# Designing a minibinder against flavodoxin

The target is flavodoxin from Bacillaceae: MRICLLYASMSGNTEDMAIIIKKELEKEEIEVVMEEMDGYEVEKLTDFTGIILGSYTWGDGDLPYEVEEFEEELVHVDLSRIPAAVFGSGDRNYPSYCEAVHIFEETLKKAGAVLVCSGLKNEFEPKNEEEIEACRHFAQQFSVALKERV

The starting binder is: QEVPDKDAPDMVVSFYERAASIDEFIAFLREQIGKAEAHLARLRGEGASERRIGTSERQLGVLRRILASAEALQ

In silico complex, binder last:
């Protein structure tokens, strides 16, 4: 099983989450291709048995400028029944906390993907054992769902 | 008044709180602004949609406002 993990990160919060998720999936013997979302060719996503997207959020609830092209193109890819999940970092001081997670969940559904676990939201970097374990649990839930669908 | 701006991304807020000095934060902002400027230039050169250009312009504007506030504290 090969999954694609794409992330957007300005200085590391979302990337730190991605690294934890990737490592946990690899313990489950899942091959993870981890790349930055910016500039990723969306058509390649159909080559994977699962997709995980991670993004941070701007204070007005918008996607980062660097991933807007990816998001716009994603709706046109046929991801029928591919298991997917979304994670992201944010700041609870903003009314649109981790809104990028919701945006990408909607886009993946429009592309035909199946959201197999709840979106993971974390305030800033995963900085304590509880937050690190939330990332691991997210990866474990995805692994179970991915294996059940085969 | 305060840095960061209400529209800032979580990474800018996080970096501001952990930066060793205002100069380190300013250097970070200048790096992010440079990347945003290059992206916007690419979009304009490609004739990208008004939506994508507008998002890039707005987010660059946020970073520039934050930089101006940070420079006022120097």
């Amino acid at each position: 099983m090969r999954i694609c993990l794409l992330y957007a990160s300005m200085s590391g919060n979302t990337e730190d989450m991605a690294i934890i998720i990737k490592k946990e999936l690899e313990k489950e013997e899942i091959e993870v291709v981890m790349e930055e979302m910016d500039g990723y060719e969306v058509e390649k996503l159909t080559d994977f048995t699962g997709i995980i997207l991670g993004s941070y959020t701007w204070g007005d609830g918008d996607l980062p400028y660097e991933v807007e092209e990816f998001e716009e193109e994603l709706v046109h890819v046929d991801l029928s029944r591919i298991p997917a999940a979304v994670f992201g970092s944010g700041d609870r001081n903003y009314p649109s906390y981790c809104e990028a997670v919701h945006i990408f969940e909607e886009t993946l559904k429009k592309a035909g993907a199946v959201l197999v676990c709840s979106g993971l939201k974390n305030e800033f970097e995963p900085k304590n054992e509880e937050e690190i374990e939330a990332c691991r649990h997210f990866a474990q839930q995805f692994s179970v769902a991915l294996k059940e669908r085969v | 008044q305060e840095v960061p701006d209400k529209d800032a991304p979580d990474m800018v807020v996080s970096f501001y709180e952990r930066a060793a000095s205002i100069d380190e934060f300013i250097a970070f902002l200048r790096e992010q602004i440079g990347k945003a400027e290059a992206h916007l230039a690419r979009l304009r050169g490609e004739g990208a949609s008004e939506r994508r250009i507008g998002t890039s312009e707005r987010q660059l504007g946020v970073l520039r406002r934050i930089l101006a506030s940070a420079e006022a504290l120097q």

All structures here are computer models, and effects on binding are predicted by scoring them rather than measured.

## Round 1: T55N+Q59W

T55N+Q59W scores far below the starting design. In the binder's third helix, Thr55 originally hydrogen-bonds to target Glu68, while Gln59 bonds to target Trp58 and the backbone of Leu63 and Tyr65. The variant cannot be placed reliably. A bulky tryptophan probably cannot reproduce glutamine's bonds, though either replacement could be responsible.

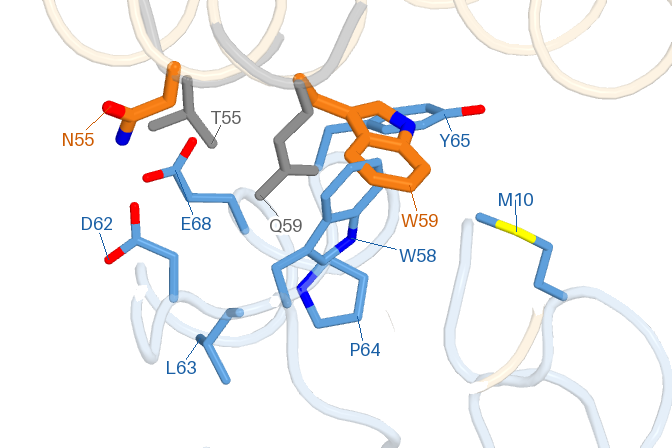
T55N+Q59W overlaid on the earlier pose near target Trp58, Tyr65 and Glu68, with old side chains gray, new ones orange and target residues blue. These views use one predicted model apiece and draw its polar contacts as dashes; the text follows the consensus of the predictions, so the two can differ.

## Round 2: Q32Y

Q32Y is predicted to weaken binding greatly. Gln32, in the binder's second helix, rests against target Met10. With tyrosine there, the binding arrangement becomes uncertain, perhaps because a rigid ring fits poorly where a flexible chain lay.

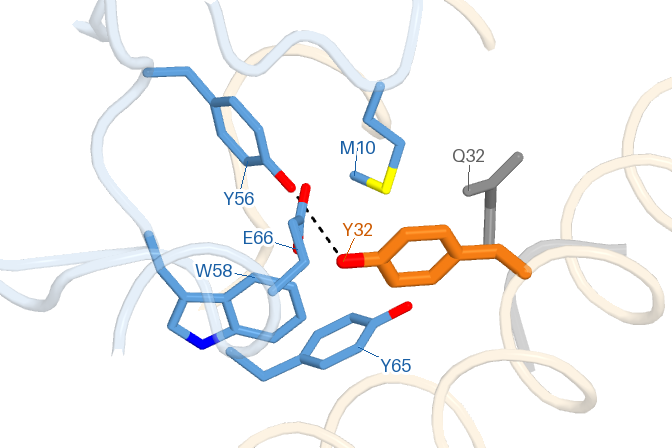
Q32Y beside target Met10, Tyr56 and Tyr65.

## Round 3: R18H+Q59I

R18H+Q59I scores far below the start. Binder Arg18 originally forms a salt bridge with target Glu125, which the shorter, mostly neutral histidine is unlikely to keep. Isoleucine cannot make the side-chain hydrogen bonds of binder Gln59. No dependable pose emerges, and the two effects cannot be separated.

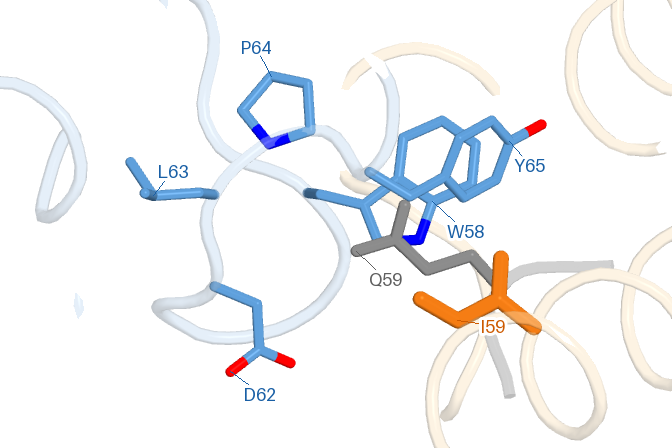
Q59I near target Trp58, Leu63 and Tyr65.

## Round 4: S56D

With S56D, predicted binding weakens sharply. Ser56, in the binder's third helix, only grazes target Tyr65, so lost contacts explain little. A new negative charge near target Glu68 may be repelled, but the variant's placement is too uncertain to tell.

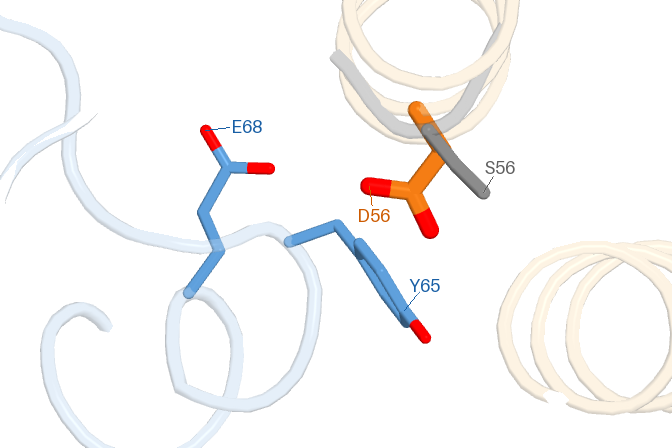
S56D overlaid on the earlier pose, with target Tyr65 and Glu68.

## Round 5: K35Y

K35Y scores far below the start. Lys35, in the binder's second helix, has only marginal contact with target Tyr65, and the variant has no trustworthy pose. The contacts leave this unexplained, although removing positive charge could be costly against an acidic target.

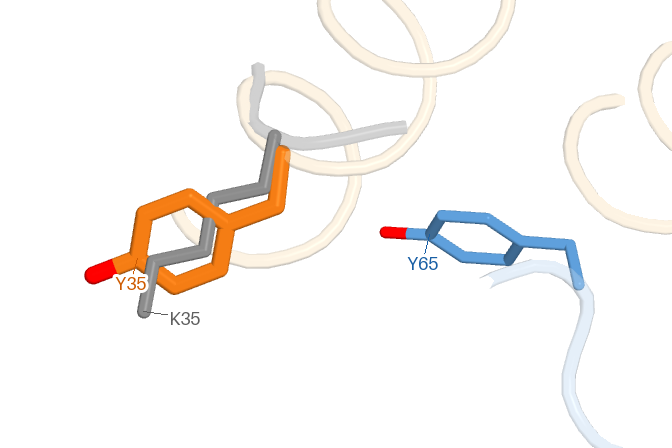
K35Y superimposed on the earlier pose beside target Tyr65.

## Round 6: Q32F

Q32F is predicted to weaken binding, so the start remains the running best. As with tyrosine, exchanging the glutamine that lies against target Met10 leaves the pose unresolved. Phenylalanine costs less, but both results suggest that this position accommodates aromatic rings poorly.

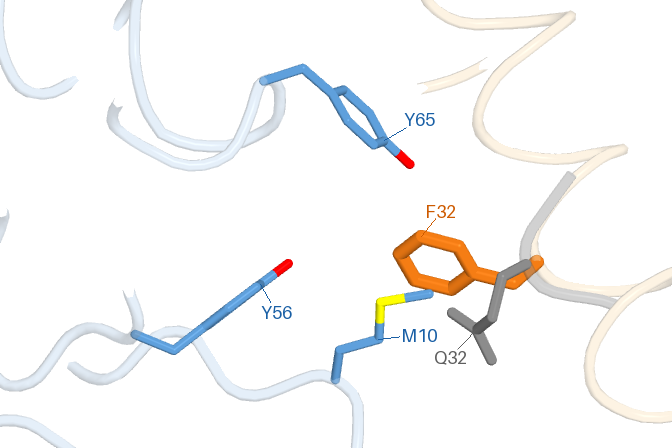
Q32F with target Met10, Tyr56 and Tyr65.

## Round 7: V13M+E17R

V13M+E17R scores above the start and becomes the running best. In the binder's first helix, Arg17 lies against target Phe124, which Glu17 hardly reached. Binder Met13 only brushes target Asp91 and Tyr94, whereas Val13 packed against that tyrosine. Nearby, binder Ser14 gains a hydrogen bond to target Asn13, and binder Met11 trades packing on target Ser11 for a backbone hydrogen bond. Arginine's reach and charge plausibly help, but this round isolates neither replacement.

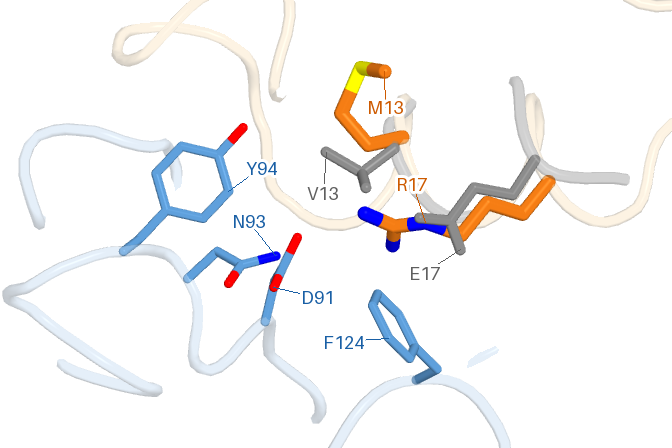
V13M+E17R near target Asp91, Tyr94 and Phe124.

## Round 8: R18N

R18N scores about level with the running best and is not kept. In that design, binder Arg18 hydrogen-bonds to target Asn13 and the backbone of Ser11. Asparagine makes no consistent contact, while binder Asp10 gains a bond to the backbone of target Asp91. Arginine's bonds appear dispensable or compensated.

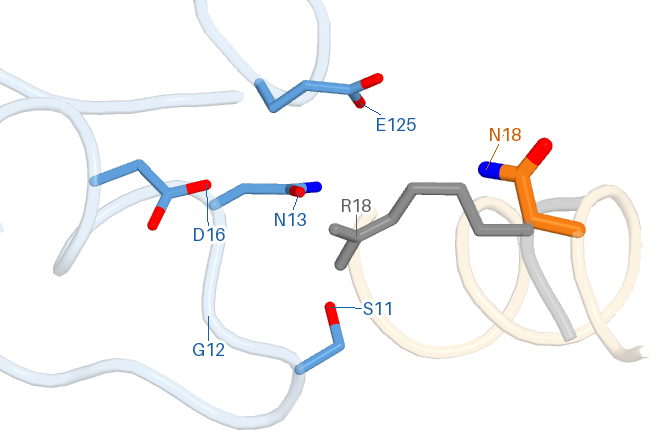
R18N near target Ser11, Asn13 and Glu125.

## Round 9: H39R+R65E

H39R+R65E is predicted to weaken binding severely. Binder His39 originally sits against target Tyr65, whereas binder Arg65 has no lasting target contact. The variant cannot be positioned with confidence. Lost ring packing, a more negative binder, or both could be the cause.

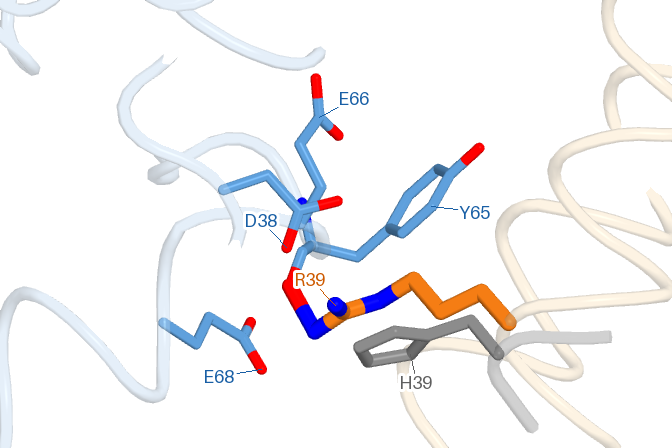
H39R beside target Tyr65, Glu66 and Glu68.

## Round 10: T55F

T55F scores far below the running best. Binder Thr55 nestles against target Tyr65 and Glu68 and hydrogen-bonds to the latter. Phenylalanine is much larger and has no hydroxyl, which may explain why no reliable complex emerges.

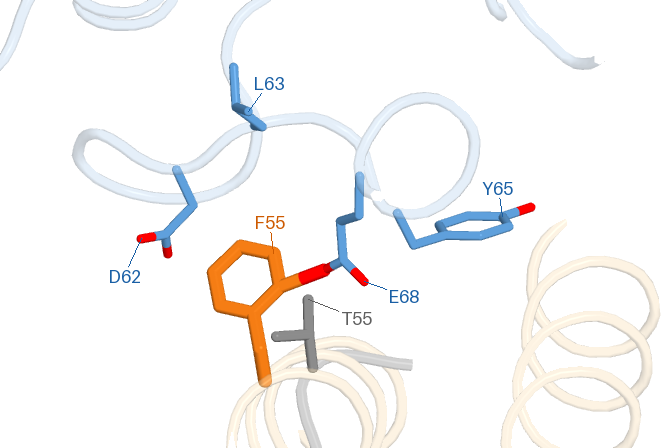
T55F among target Asp62, Leu63, Tyr65 and Glu68.

## Round 11: K35I

For K35I, the prediction is much weaker binding. Binder Lys35 again just skims target Tyr65, yet replacing it leaves the pose in doubt. Aromatic and aliphatic substitutes both fare badly, hinting that lysine's charge or compatibility with the helix matters more than its contact.

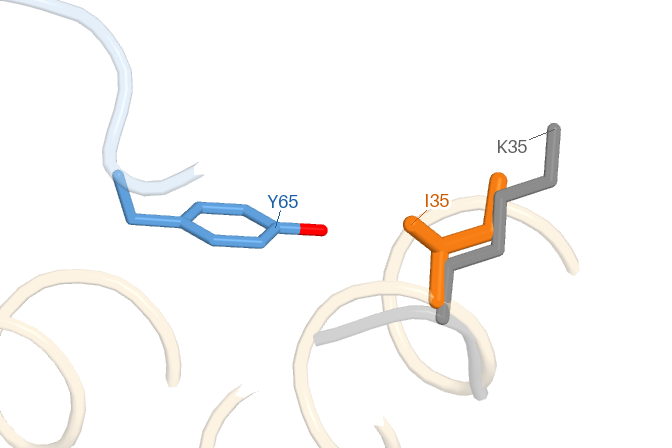
K35I overlaid on the earlier pose next to target Tyr65.

## Round 12: D5W

D5W leaves predicted binding essentially unchanged and is not carried forward. Asp5, in the binder's opening loop, has a backbone hydrogen bond with target Tyr94. Tryptophan merely brushes that residue, while binder Asp10 gains a bond to the backbone of target Asp91. The large ring apparently finds little to cover.

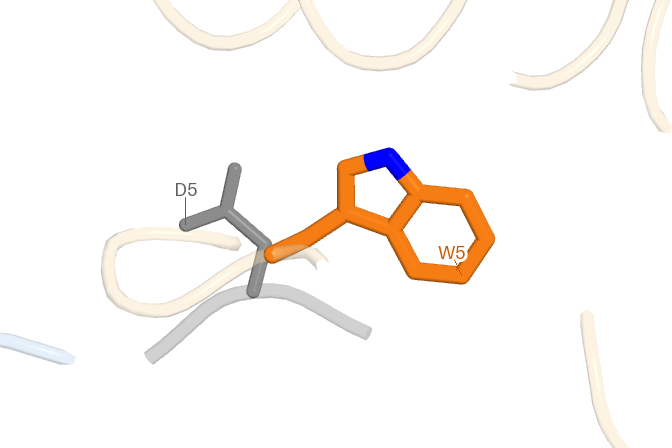
D5W, with no target residue near enough to draw.

## Round 13: P9K

P9K scores far below the running best. Binder Pro9 lies against target Met10, Tyr56 and Trp58, and the lysine variant has no convincing placement. Proline probably both stiffens the loop and suits this hydrophobic patch, whereas lysine is flexible and charged.

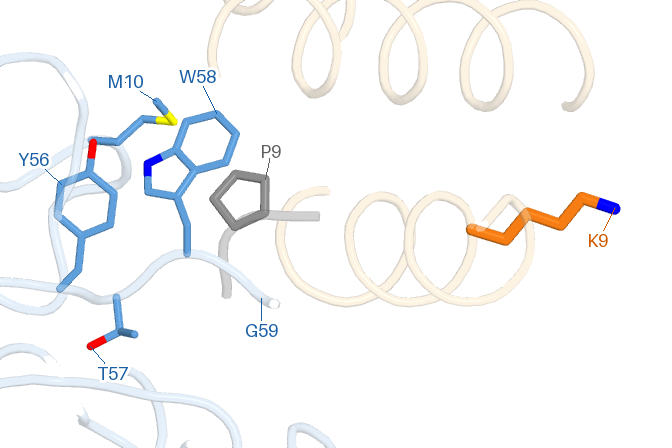
P9K superimposed on the earlier pose near target Met10, Tyr56 and Trp58.

## Round 14: F28K

F28K scores on a par with the running best and is not adopted. Binder Phe28 packs against target Met10 and Ser11, but lysine holds neither. Binder Arg58 also loses its salt bridges to target Asp60 and Asp62. New packing between binder Phe15 and target Met10 may offset some of this.

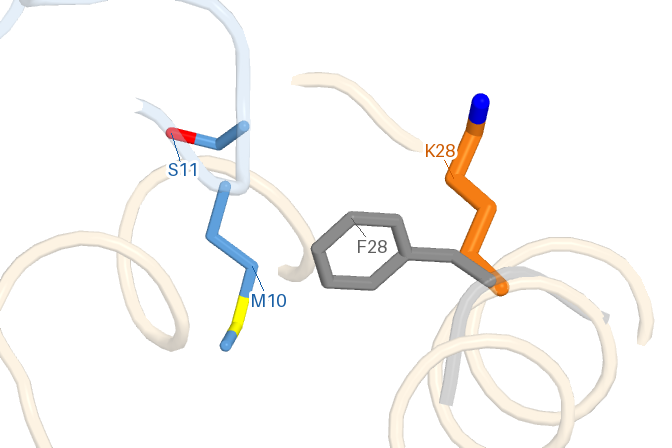
F28K beside target Met10 and Ser11.

## Round 15: L63W

L63W is predicted to weaken binding. Both side chains contact target Trp58, but elsewhere binder Ala8 and Asp10 lose backbone hydrogen bonds to target Gly59 and Thr57, respectively, though Asp10 gains one to target Asp91. The larger ring may nudge the binder's opening segment out of place.

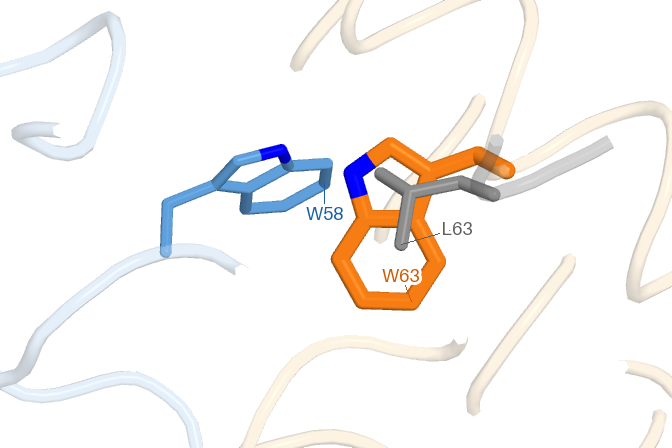
L63W next to target Trp58.

## Round 16: M11E

M11E scores far above the running best and takes its place. Binder Met11 packed against target Asn13, Tyr56 and Ser89, with a backbone hydrogen bond to Ser11. Glutamate adds bonds to the side chains of target Ser9, Ser11 and Thr14, and to the backbone from Met10 through Thr14. Binder Asp10 also gains bonds to target Asn13 and Ser89.

In flavodoxins, this loop normally cradles the phosphate of the flavin cofactor. The carboxylate plausibly mimics that anion, accepting hydrogen bonds that methionine leaves unused.

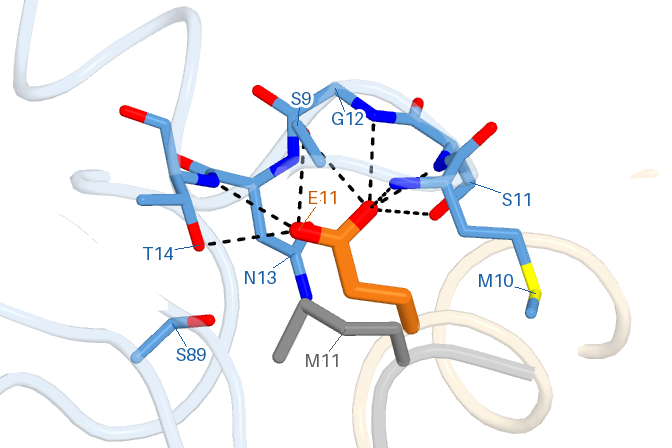
M11E with target Ser9 through Thr14 and Ser89.

## Round 17: Q59R

Q59R is predicted to weaken binding greatly. Arginine gains salt bridges to target Asp60 and Glu68, but gives up glutamine's hydrogen bonds to target Trp58 and the Tyr65 backbone, along with packing on Pro64 and Tyr65. Binder Asp10 also loses its bonds to target Asn13 and Ser89. Precise fit seems to matter more here than complementary charge.

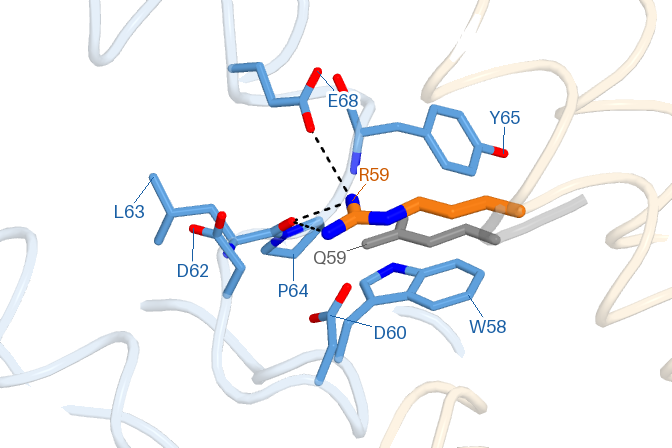
Q59R among target Trp58, Asp60, Tyr65 and Glu68.

## Round 18: M13V

M13V scores above the running best and is kept, restoring the binder's original valine. Both side chains pack against target Phe124, so the contacts do not explain the gain. The result suggests that E17R drove the improvement in round 7, although M11E has since changed the surroundings.

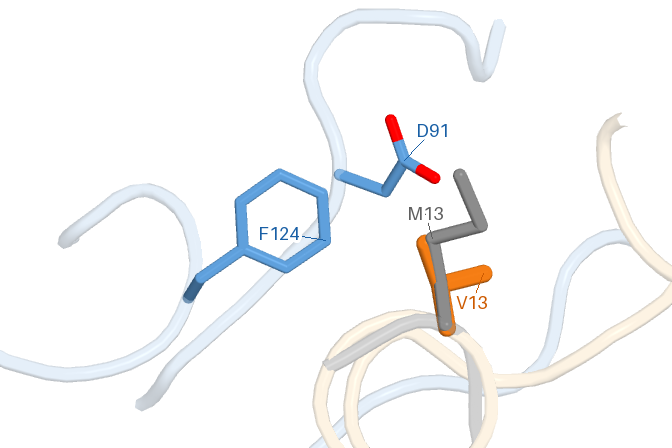
M13V near target Asp91 and Phe124.

## The final design

The best design overall carries M11E+E17R and scores far above the start, with a confidently modelled interface.

Its sequence is: QEVPDKDAPDEVVSFYRRAASIDEFIAFLREQIGKAEAHLARLRGEGASERRIGTSERQLGVLRRILASAEALQ

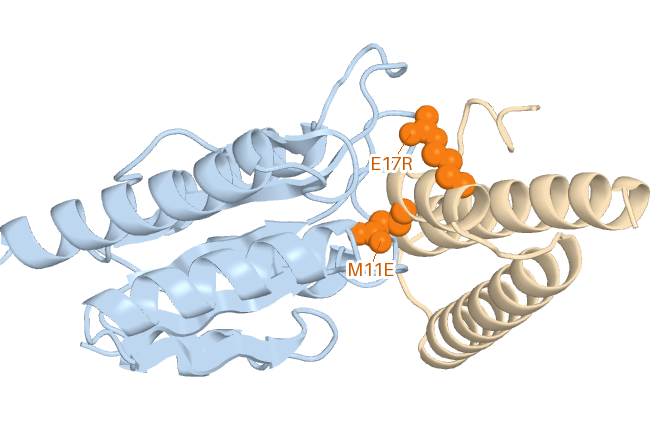
The final complex, with the target pale blue, the binder pale orange and the M11E+E17R side chains as orange spheres.

## What this target wants from a binder

The predictions most clearly favor glutamate at binder position 11, accepting hydrogen bonds from target Ser9 through Thr14. Around it, binder Asp10 bonds to target Asn13 and Ser89, while binder Val13 and Arg17 lie against target Phe124.

At target Trp58 and Tyr65, they favor closely fitting binder side chains: proline at 9 for packing, threonine at 55 for its small hydroxyl-bearing shape, and glutamine at 59 for its hydrogen-bonding amide. Binder arginines 42, 51, 52 and 58 pair with the surrounding acidic residues, though none is tested by replacement. Binder Lys35 appears worth keeping despite its slight contact.

The predictions disfavor aromatic rings at binder positions 32 and 55, tryptophan at 63, lysine at 9, aspartate at 56 and arginine at 59. Positions 5, 18 and 28 tolerate the replacements tried, without predicted benefit.